# Side-chain edits in a nanobody designed against a NIPSNAP domain-containing protein

The target was a NIPSNAP domain-containing protein with the sequence: MIYEWRIYEAYPGRLDALNERFAKITLKYFEKHGIKVVGFWTAIIGTSNVLYYMVAFEDLAHRERAWNAFAADQGWVKARKETEEKAGGPLTERIVNMIFKPTDYSPMK

The starting nanobody, numbered sequentially along its chain, was: EVQLVESGGGVVQPGRSLRLSCAASGFTLREYSIHWVRQAPGKGLEWIGNIEDFDYTDYNPSLKSLVTISRDDSTNTLYLQMNSLRAEDTAIYYCARRSGGGEEYLRRGRSWGKGTLVTVSS

Backbone model:
Amino acid sequence: MIYEWRIYEAYPGRLDALNERFAKITLKYFEKHGIKVVGFWTAIIGTSNVLYYMVAFEDLAHRERAWNAFAADQGWVKARKETEEKAGGPLTERIVNMIFKPTDYSPMK
Amino acid sequence: EVQLVESGGGVVQPGRSLRLSCAASGFTLREYSIHWVRQAPGKGLEWIGNIEDFDYTDYNPSLKSLVTISRDDSTNTLYLQMNSLRAEDTAIYYCARRSGGGEEYLRRGRSWGKGTLVTVSS
Repeated sequence: MIYEWRIYEAYPGRLDALNERFAKITLKYFEKHGIKVVGFWTAIIGTSNVLYYMVAFEDLAHRERAWNAFAADQGWVKARKETEEKAGGPLTERIVNMIFKPTDYSPMK
Repeated sequence: EVQLVESGGGVVQPGRSLRLSCAASGFTLREYSIHWVRQAPGKGLEWIGNIEDFDYTDYNPSLKSLVTISRDDSTNTLYLQMNSLRAEDTAIYYCARRSGGGEEYLRRGRSWGKGTLVTVSS
């Protein structure tokens, strides 16, 4: 398995809308497109107004197919646009990602 | 240092097309929601549109048929294609990491370019 860490820095005042979209909409589309969820976190100590999450793939080829299918899904595209119109603009200001291979001693492989 | 530099402005005739560029340095454009905004003489800021992750774009509904935003990750450059230009499109055009209405610490001088003037005149 390979793991992708994603960091979503929300626009001021839009973290709640971002969390709501993930909980009510985005997770259904992740499941539909074979994007395995590891977890979602916000900081207790650290940078505020940021959503951290991790997903898993079999390999880079699976990752490419899954993200491309998710991004092109018209149900998701429409739902994303509707949530941004309700919020008055985009929810996230910056997205950073990193892709990891687990170490041999990692409990999660 | 974070910089955004707009270029490609100038005097154009009504009905013509123009492509503006926004060269970014000190950060990676694709990590951010990047916006085009404009300010006509004596007017407030008008949001044109933005580009996000996965190349999603959204546009001001009044401009949607006239503009296209694109990004070249290899040159870290944002583009605004404008078609069928009219006298009312005369403005200073800015690229920004944040559309208007932000807090004071997101002022033009740090998160916005200096602008490029487009004058539509016969």

All structures and outcomes were computed predictions, and none was measured in the laboratory.

1. The Asp53Trp, Tyr56Arg and Arg98Gln variant was predicted to bind far less tightly than the starting design. Binder Asp53 had formed a salt bridge with target Arg6, while Tyr56 had hydrogen-bonded to target Ala71 and Trp76 and rested against Arg80. The variant could not be placed reliably, but removing an acid and adding a base near two target arginines may have been unfavorable.

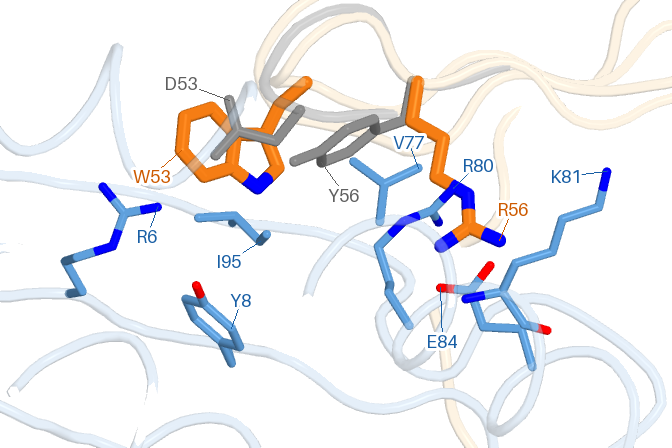
Tyr56Arg and Asp53Trp overlaid on the earlier pose near target Arg6, Arg80 and Ile95, with old side chains gray, new ones orange and target residues blue. These views use one predicted model apiece and draw its polar contacts as dashes; the text goes by what most predictions agree on, which may be fewer bonds.

2. Computationally, the binder carrying Asp53Glu and Gly101Ile bound better than the starting design, and both edits were kept. Glu53 retained the salt bridge to target Arg6 and the contact with Ile95, while Ile101, like the glycine, had no consistent partner. The contacts did not explain the gain, although the longer acid may have reached the arginine more comfortably.

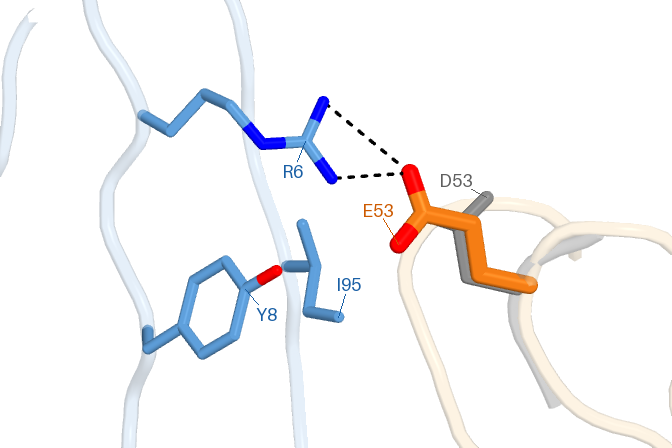
Asp53Glu beside target Arg6, Tyr8 and Ile95.

3. The binder with Ser33Ala, Glu53Asp and Arg98Leu was predicted to underperform the best design so far. Ala33 kept the backbone hydrogen bond to target Glu93 but lost contact with Tyr11, and Leu98 gave up a salt bridge to target Glu93. Asp53 still paired with target Arg6. New contacts from binder Ile101 to target Tyr11, Arg14 and Pro90 apparently did not compensate.

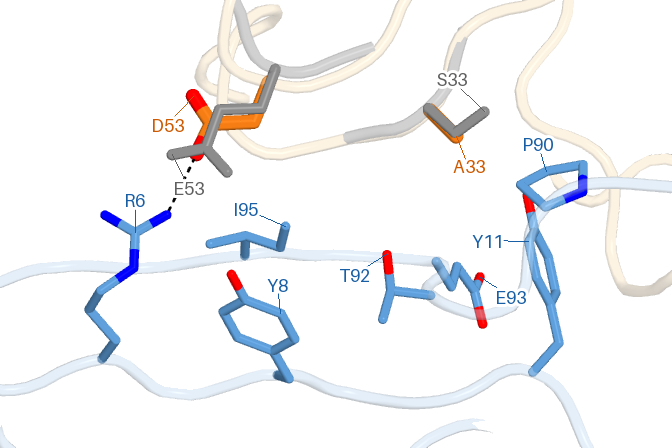
Ser33Ala and Glu53Asp with target Arg6, Tyr11, Glu93 and Ile95.

4. With Asn50Asp, Phe54Leu and Ser99Arg, modelled binding deteriorated sharply against the best design so far. Phe54 had lain against target Trp67 and Ala71, whereas the other two residues had only grazed the target. Losing an aromatic ring from that hydrophobic patch was a plausible cause, but no dependable complex emerged to confirm it.

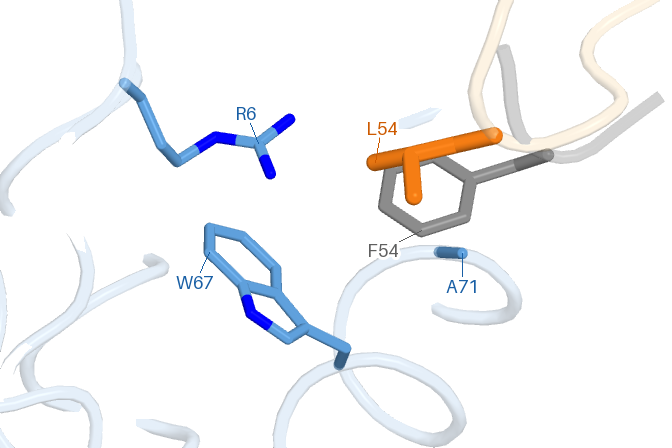
Phe54Leu near target Arg6, Trp67 and Ala71.

5. The predicted affinity of the Ser33Gly, Phe54Tyr and Arg110Pro variant came out far behind that of the best design so far. Its placement was uncertain. Glycine could have loosened the backbone that paired with target Glu93, and tyrosine could have brought a poorly accommodated hydroxyl near target Trp67 and Ala71. Proline might have distorted the binder's third loop, CDR3.

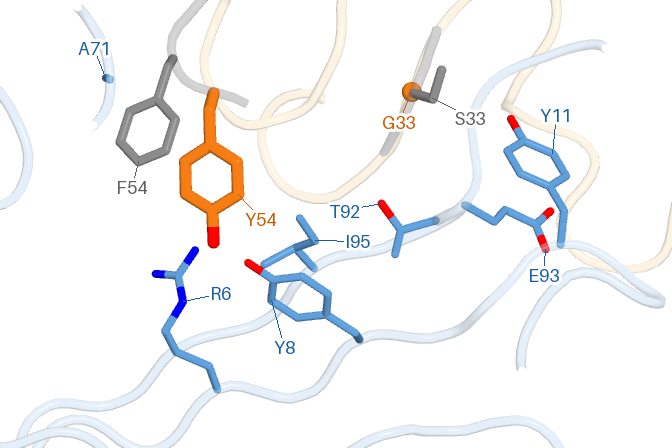
Ser33Gly and Phe54Tyr overlaid on the earlier pose near target Tyr11, Ala71 and Glu93.

6. Asn50Tyr, Glu52Asp and Tyr56Phe moved predicted binding downward from the best design so far. Tyr50 gained a hydrogen bond to target Glu84, and Asp52 kept the salt bridge to target Arg80. Phe56 still lay against target Val77 and Arg80 but, lacking a hydroxyl, lost the hydrogen bonds to Trp76 and the Ala71 backbone. Those bonds may have mattered more than the new one.

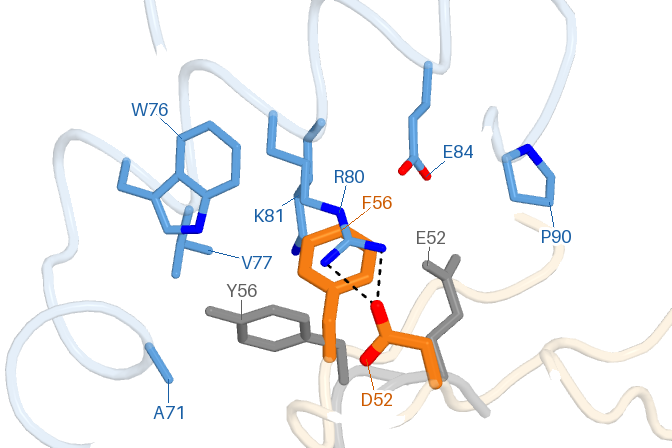
Tyr56Phe and Glu52Asp among target Ala71, Trp76, Arg80 and Glu84.

7. The Glu52Met, Arg98Leu and Ser99Arg variant was expected to bind far more tightly than the best design so far, and all three edits were carried forward. Glu52 had paired with target Arg80 but sat near the like-charged Glu84. Met52 instead settled against target Thr92, Arg94 and Ile95, plausibly exchanging repulsion for nonpolar packing. The backbone of binder Thr57 gained a hydrogen bond to target Lys81, and binder Asp58 bridged to target Arg80. Leu98 lost the salt bridge to target Glu93 and, like Arg99, made only glancing contact, though no edit's contribution was isolated.

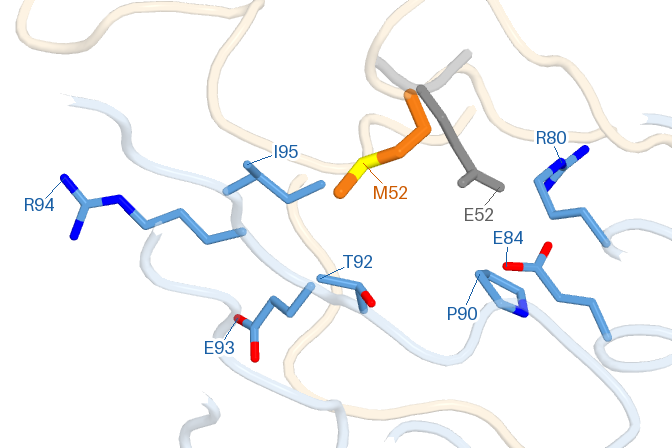
Glu52Met with target Arg80, Glu84, Thr92, Arg94 and Ile95.

8. Computationally, the binder carrying Ser33Arg and Tyr56Leu compared very unfavorably with the best design so far. Arg33 added hydrogen bonds to target Thr92 but brought positive charge close to Arg80. Leu56 lost the tyrosine's hydrogen bonds and most of its packing, and binder Thr57 and Asp58 both released target Lys81. Together these changes suggested a looser hold on the target's helical surface.

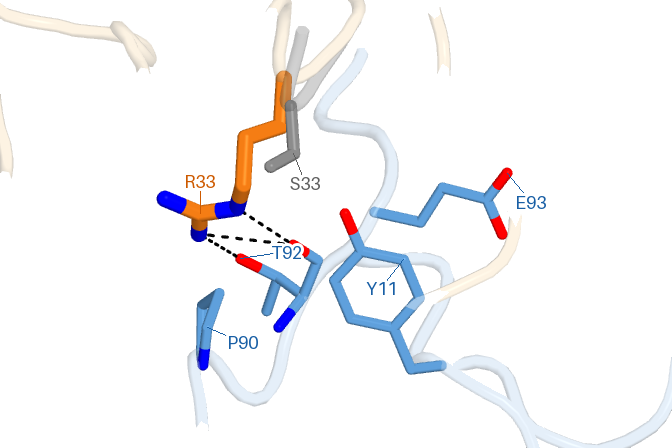
Ser33Arg beside target Tyr11, Pro90, Thr92 and Glu93.

9. The binder with Met52Glu and Ile101Gly fell far short of the best design so far in the predictions. Glu52 recovered its salt bridge to target Arg80, but again lay near Glu84 and lacked the methionine's packing. Gly101 only brushed target Tyr11, Arg14 and Pro90, against which the isoleucine had by now settled. This double reversion implied that at least one of the two hydrophobic side chains mattered.

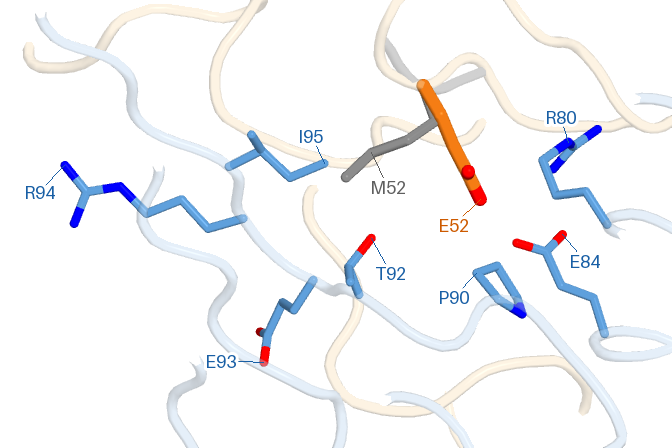
Met52Glu with target Arg80, Glu84, Thr92 and Ile95.

10. With Ser33Val and Glu53Asp, computed binding dropped steeply from the best design so far. Val33 kept the backbone bond to target Glu93 but touched Pro90 in place of Tyr11, while Asp53 preserved the salt bridge to target Arg6. Binder Ile101 also left target Tyr11, and the links to target Lys81 disappeared. The branched valine or the shorter acid may have shifted the binder.

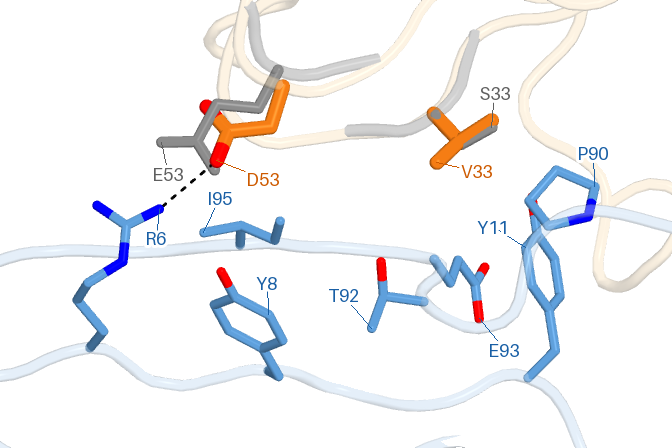
Ser33Val and Glu53Asp near target Arg6, Tyr11, Pro90 and Glu93.

11. The modelled affinity of the Ser33Leu, His35Tyr and Tyr56Pro variant trailed the best design so far by a wide margin. Leu33 retained its backbone bond, but Tyr35 lost the histidine's hydrogen bond to target Tyr11, and Pro56 lost those to target Ala71 and Trp76. Binder Glu53 also parted from target Arg6 and Ile95, suggesting that proline had reshaped the binder's second loop, CDR2.

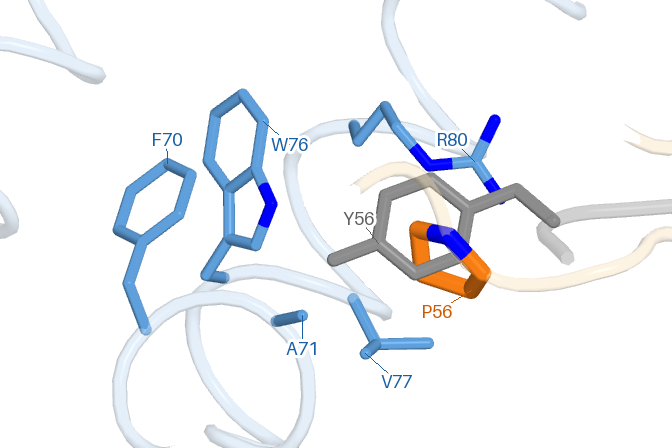
Tyr56Pro among target Ala71, Trp76, Val77 and Arg80.

12. Ser33Arg and Tyr56Asp lowered predicted binding relative to the best design so far. Arg33 again hydrogen-bonded to target Thr92, while Asp56 exchanged the tyrosine's hydrogen bonds for a salt bridge to target Arg80. The loss was smaller than in variant 8, which differed only in having leucine at position 56, so an acid probably suited this basic neighborhood better than an aliphatic group.

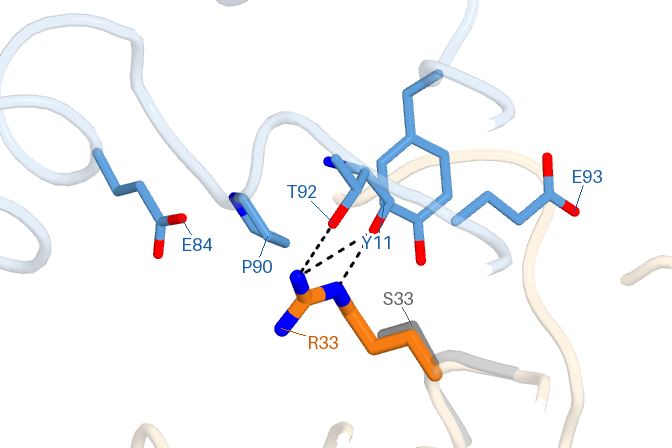
Ser33Arg with target Tyr11, Glu84, Thr92 and Glu93.

13. The Phe54Leu and Ile101Tyr variant was predicted to bind much more weakly than the best design so far. Phe54 had contacted target Trp67, Phe70 and Ala71, of which leucine reached only Trp67. Tyr101 hydrogen-bonded to target Glu84 but left Tyr11 and Arg14. Binder Ser33 also lost its backbone pairing with target Glu93, consistent with a displaced binder.

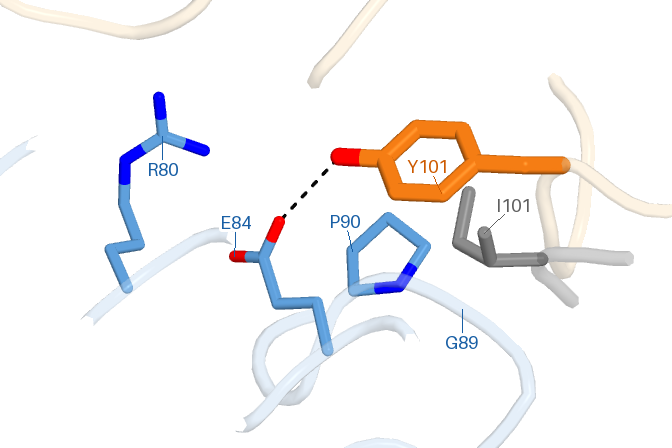
Ile101Tyr near target Arg80, Glu84, Gly89 and Pro90, with the earlier binder overlaid on the new pose.

14. Computationally, the binder carrying Ile101Glu and Tyr105Asp bound far worse than the best design so far. Ile101 had rested on target Tyr11, Arg14 and Pro90, and Tyr105 had skimmed target Pro12. No trustworthy arrangement was obtained for the variant. Two carboxylates may have been poorly suited to this largely nonpolar patch, despite its arginine.

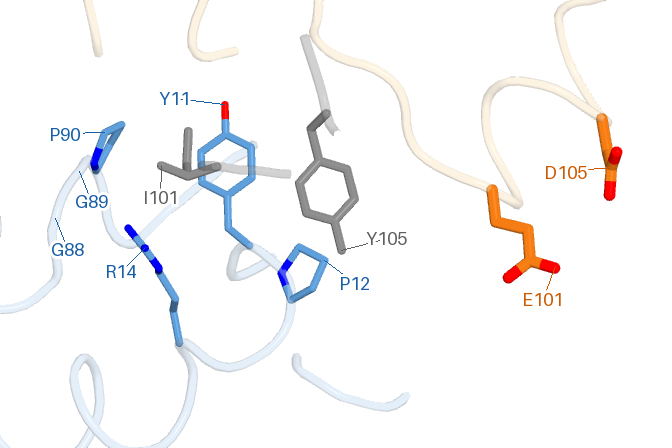
Ile101Glu and Tyr105Asp overlaid on the earlier pose near target Tyr11, Pro12, Arg14 and Pro90.

15. The binder with Arg99Ser and Ile101Gly was predicted to underperform the best design so far substantially. Position 99 made only marginal contact with either side chain, whereas Gly101 surrendered the isoleucine's packing on the target's loops. The bonds to target Lys81 were lost too. As in variant 9, removing Ile101 accompanied a large decline, although the second edit could have contributed.

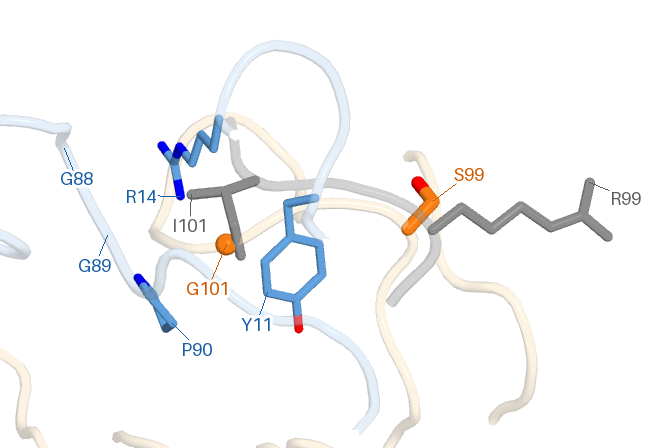
Ile101Gly and Arg99Ser beside target Tyr11, Arg14 and Pro90.

16. With Asp58Tyr and Gly100Pro, modelled binding deteriorated greatly against the best design so far. Tyr58 traded salt bridges with target Arg80 and Lys81 for packing against Glu85, Gly89 and Pro90. Pro100 gained contact with target Tyr11 and Pro12, but binder Ile101 left target Arg14. The added packing seemed a poor replacement for the charge pairs.

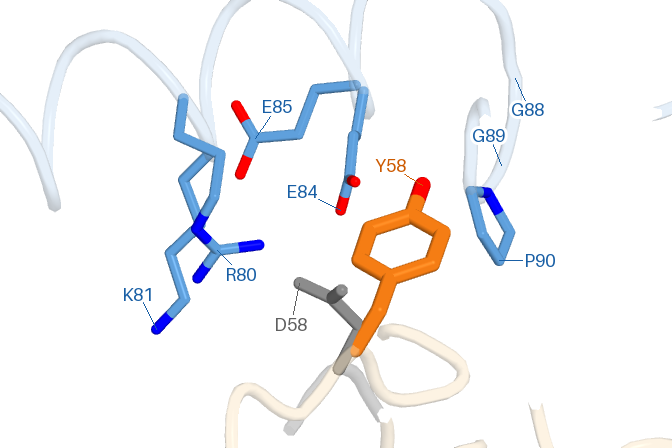
Asp58Tyr among target Arg80, Lys81, Glu85 and Pro90.

17. The computed affinity of the Tyr32Gln, His35Phe and Gly100Val variant came out far below that of the best design so far. Tyr32 had both packed against and hydrogen-bonded to target Arg94, and His35 had made a hydrogen bond to target Tyr11 that phenylalanine could not supply. These were plausible losses, but the variant's pose was too uncertain to assign contacts.

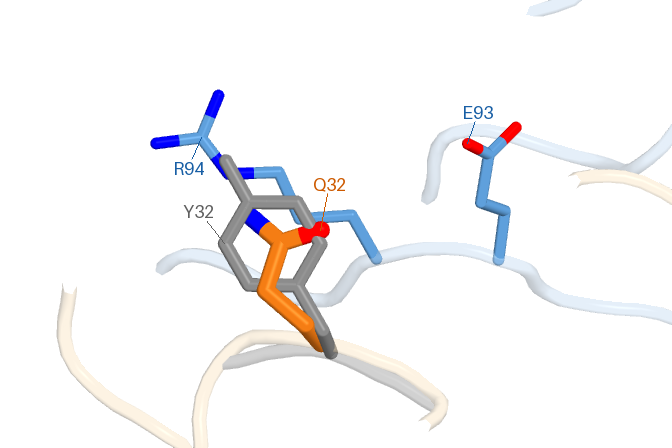
Tyr32Gln overlaid on the earlier pose beside target Glu93 and Arg94.

18. Ser33Thr and Gly100Asn shifted predicted binding downward from the best design so far. Thr33 added a hydrogen bond to the backbone of target Thr92 but, like valine, contacted Pro90 instead of Tyr11. Asn100 found no lasting partner, and binder Thr57 lost its bond to target Lys81. Either the extra methyl group or the loss of glycine's flexibility could have been responsible.

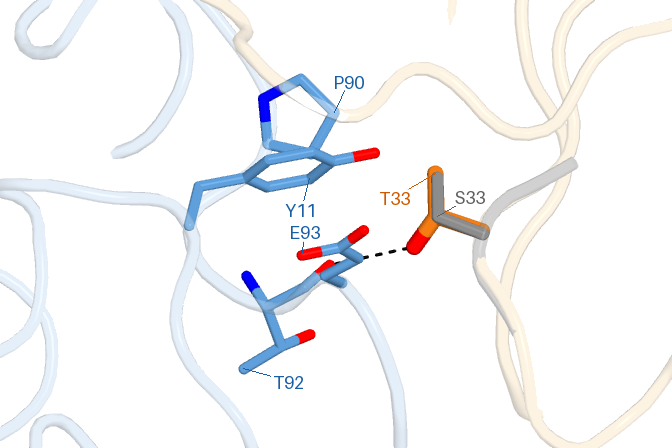
Ser33Thr with target Tyr11, Pro90, Thr92 and Glu93.

19. The Ser33Asn and Glu53Asp variant was expected to bind less tightly than the best design so far. Asn33 preserved the serine's contacts and added a hydrogen bond to the backbone of target Thr92, while Asp53 still paired with target Arg6. Binder Arg110 even gained a salt bridge to target Glu93. Apart from the lost bond between binder Thr57 and target Lys81, the contacts offered little explanation.

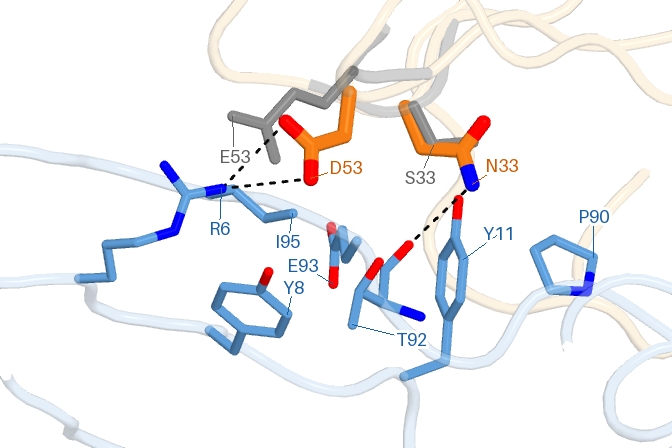
Ser33Asn and Glu53Asp near target Arg6, Tyr11, Thr92 and Glu93.

The best design overall was variant 7, which carried Glu52Met, Asp53Glu, Arg98Leu, Ser99Arg and Gly101Ile. It had a confidently modelled interface and was predicted to bind far better than the starting nanobody. Its sequence was: EVQLVESGGGVVQPGRSLRLSCAASGFTLREYSIHWVRQAPGKGLEWIGNIMEFDYTDYNPSLKSLVTISRDDSTNTLYLQMNSLRAEDTAIYYCARLRGIGEEYLRRGRSWGKGTLVTVSS

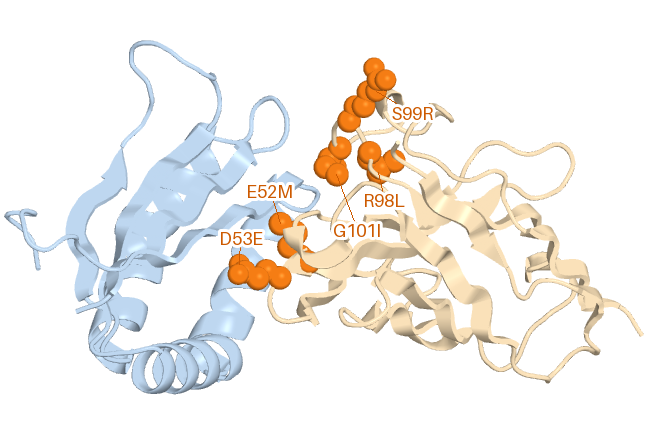
The whole final complex, with the target pale blue, the binder pale orange and side chains differing from the start as orange spheres.

Against this target, the predictions favored a binder whose first loop paired backbone to backbone with a target strand, Glu31 with target Ile95 and Ser33 with target Glu93. The side chains of binder Glu31 and Tyr32 held target Arg94, and binder His35 bonded to target Tyr11. Small, polar serine appeared to suit position 33, since every variant that replaced it fared worse, though always in the company of other edits.

In CDR2, the favored residues were a flexible, nonpolar methionine at 52, glutamate at 53 facing target Arg6, and phenylalanine at 54 against target Trp67, Phe70 and Ala71. Tyrosine at 56 used both its ring and its hydroxyl, while aspartate at 58 paired with target Arg80 and Lys81. In CDR3, aliphatic isoleucine at 101 covered target Tyr11, Arg14 and Pro90, whereas binder Leu98 and Arg99 had no clear role in contact.

With the caveat that no edit was tested alone against its parent, the predictions argued against added bulk at binder position 33, an acid at 52, replacing the aromatic residues at 54 and 56, and glycine, tyrosine or glutamate at 101. New contacts elsewhere repeatedly failed to make up for disturbing this arrangement, and many of the poorer variants had lost a link to target Lys81.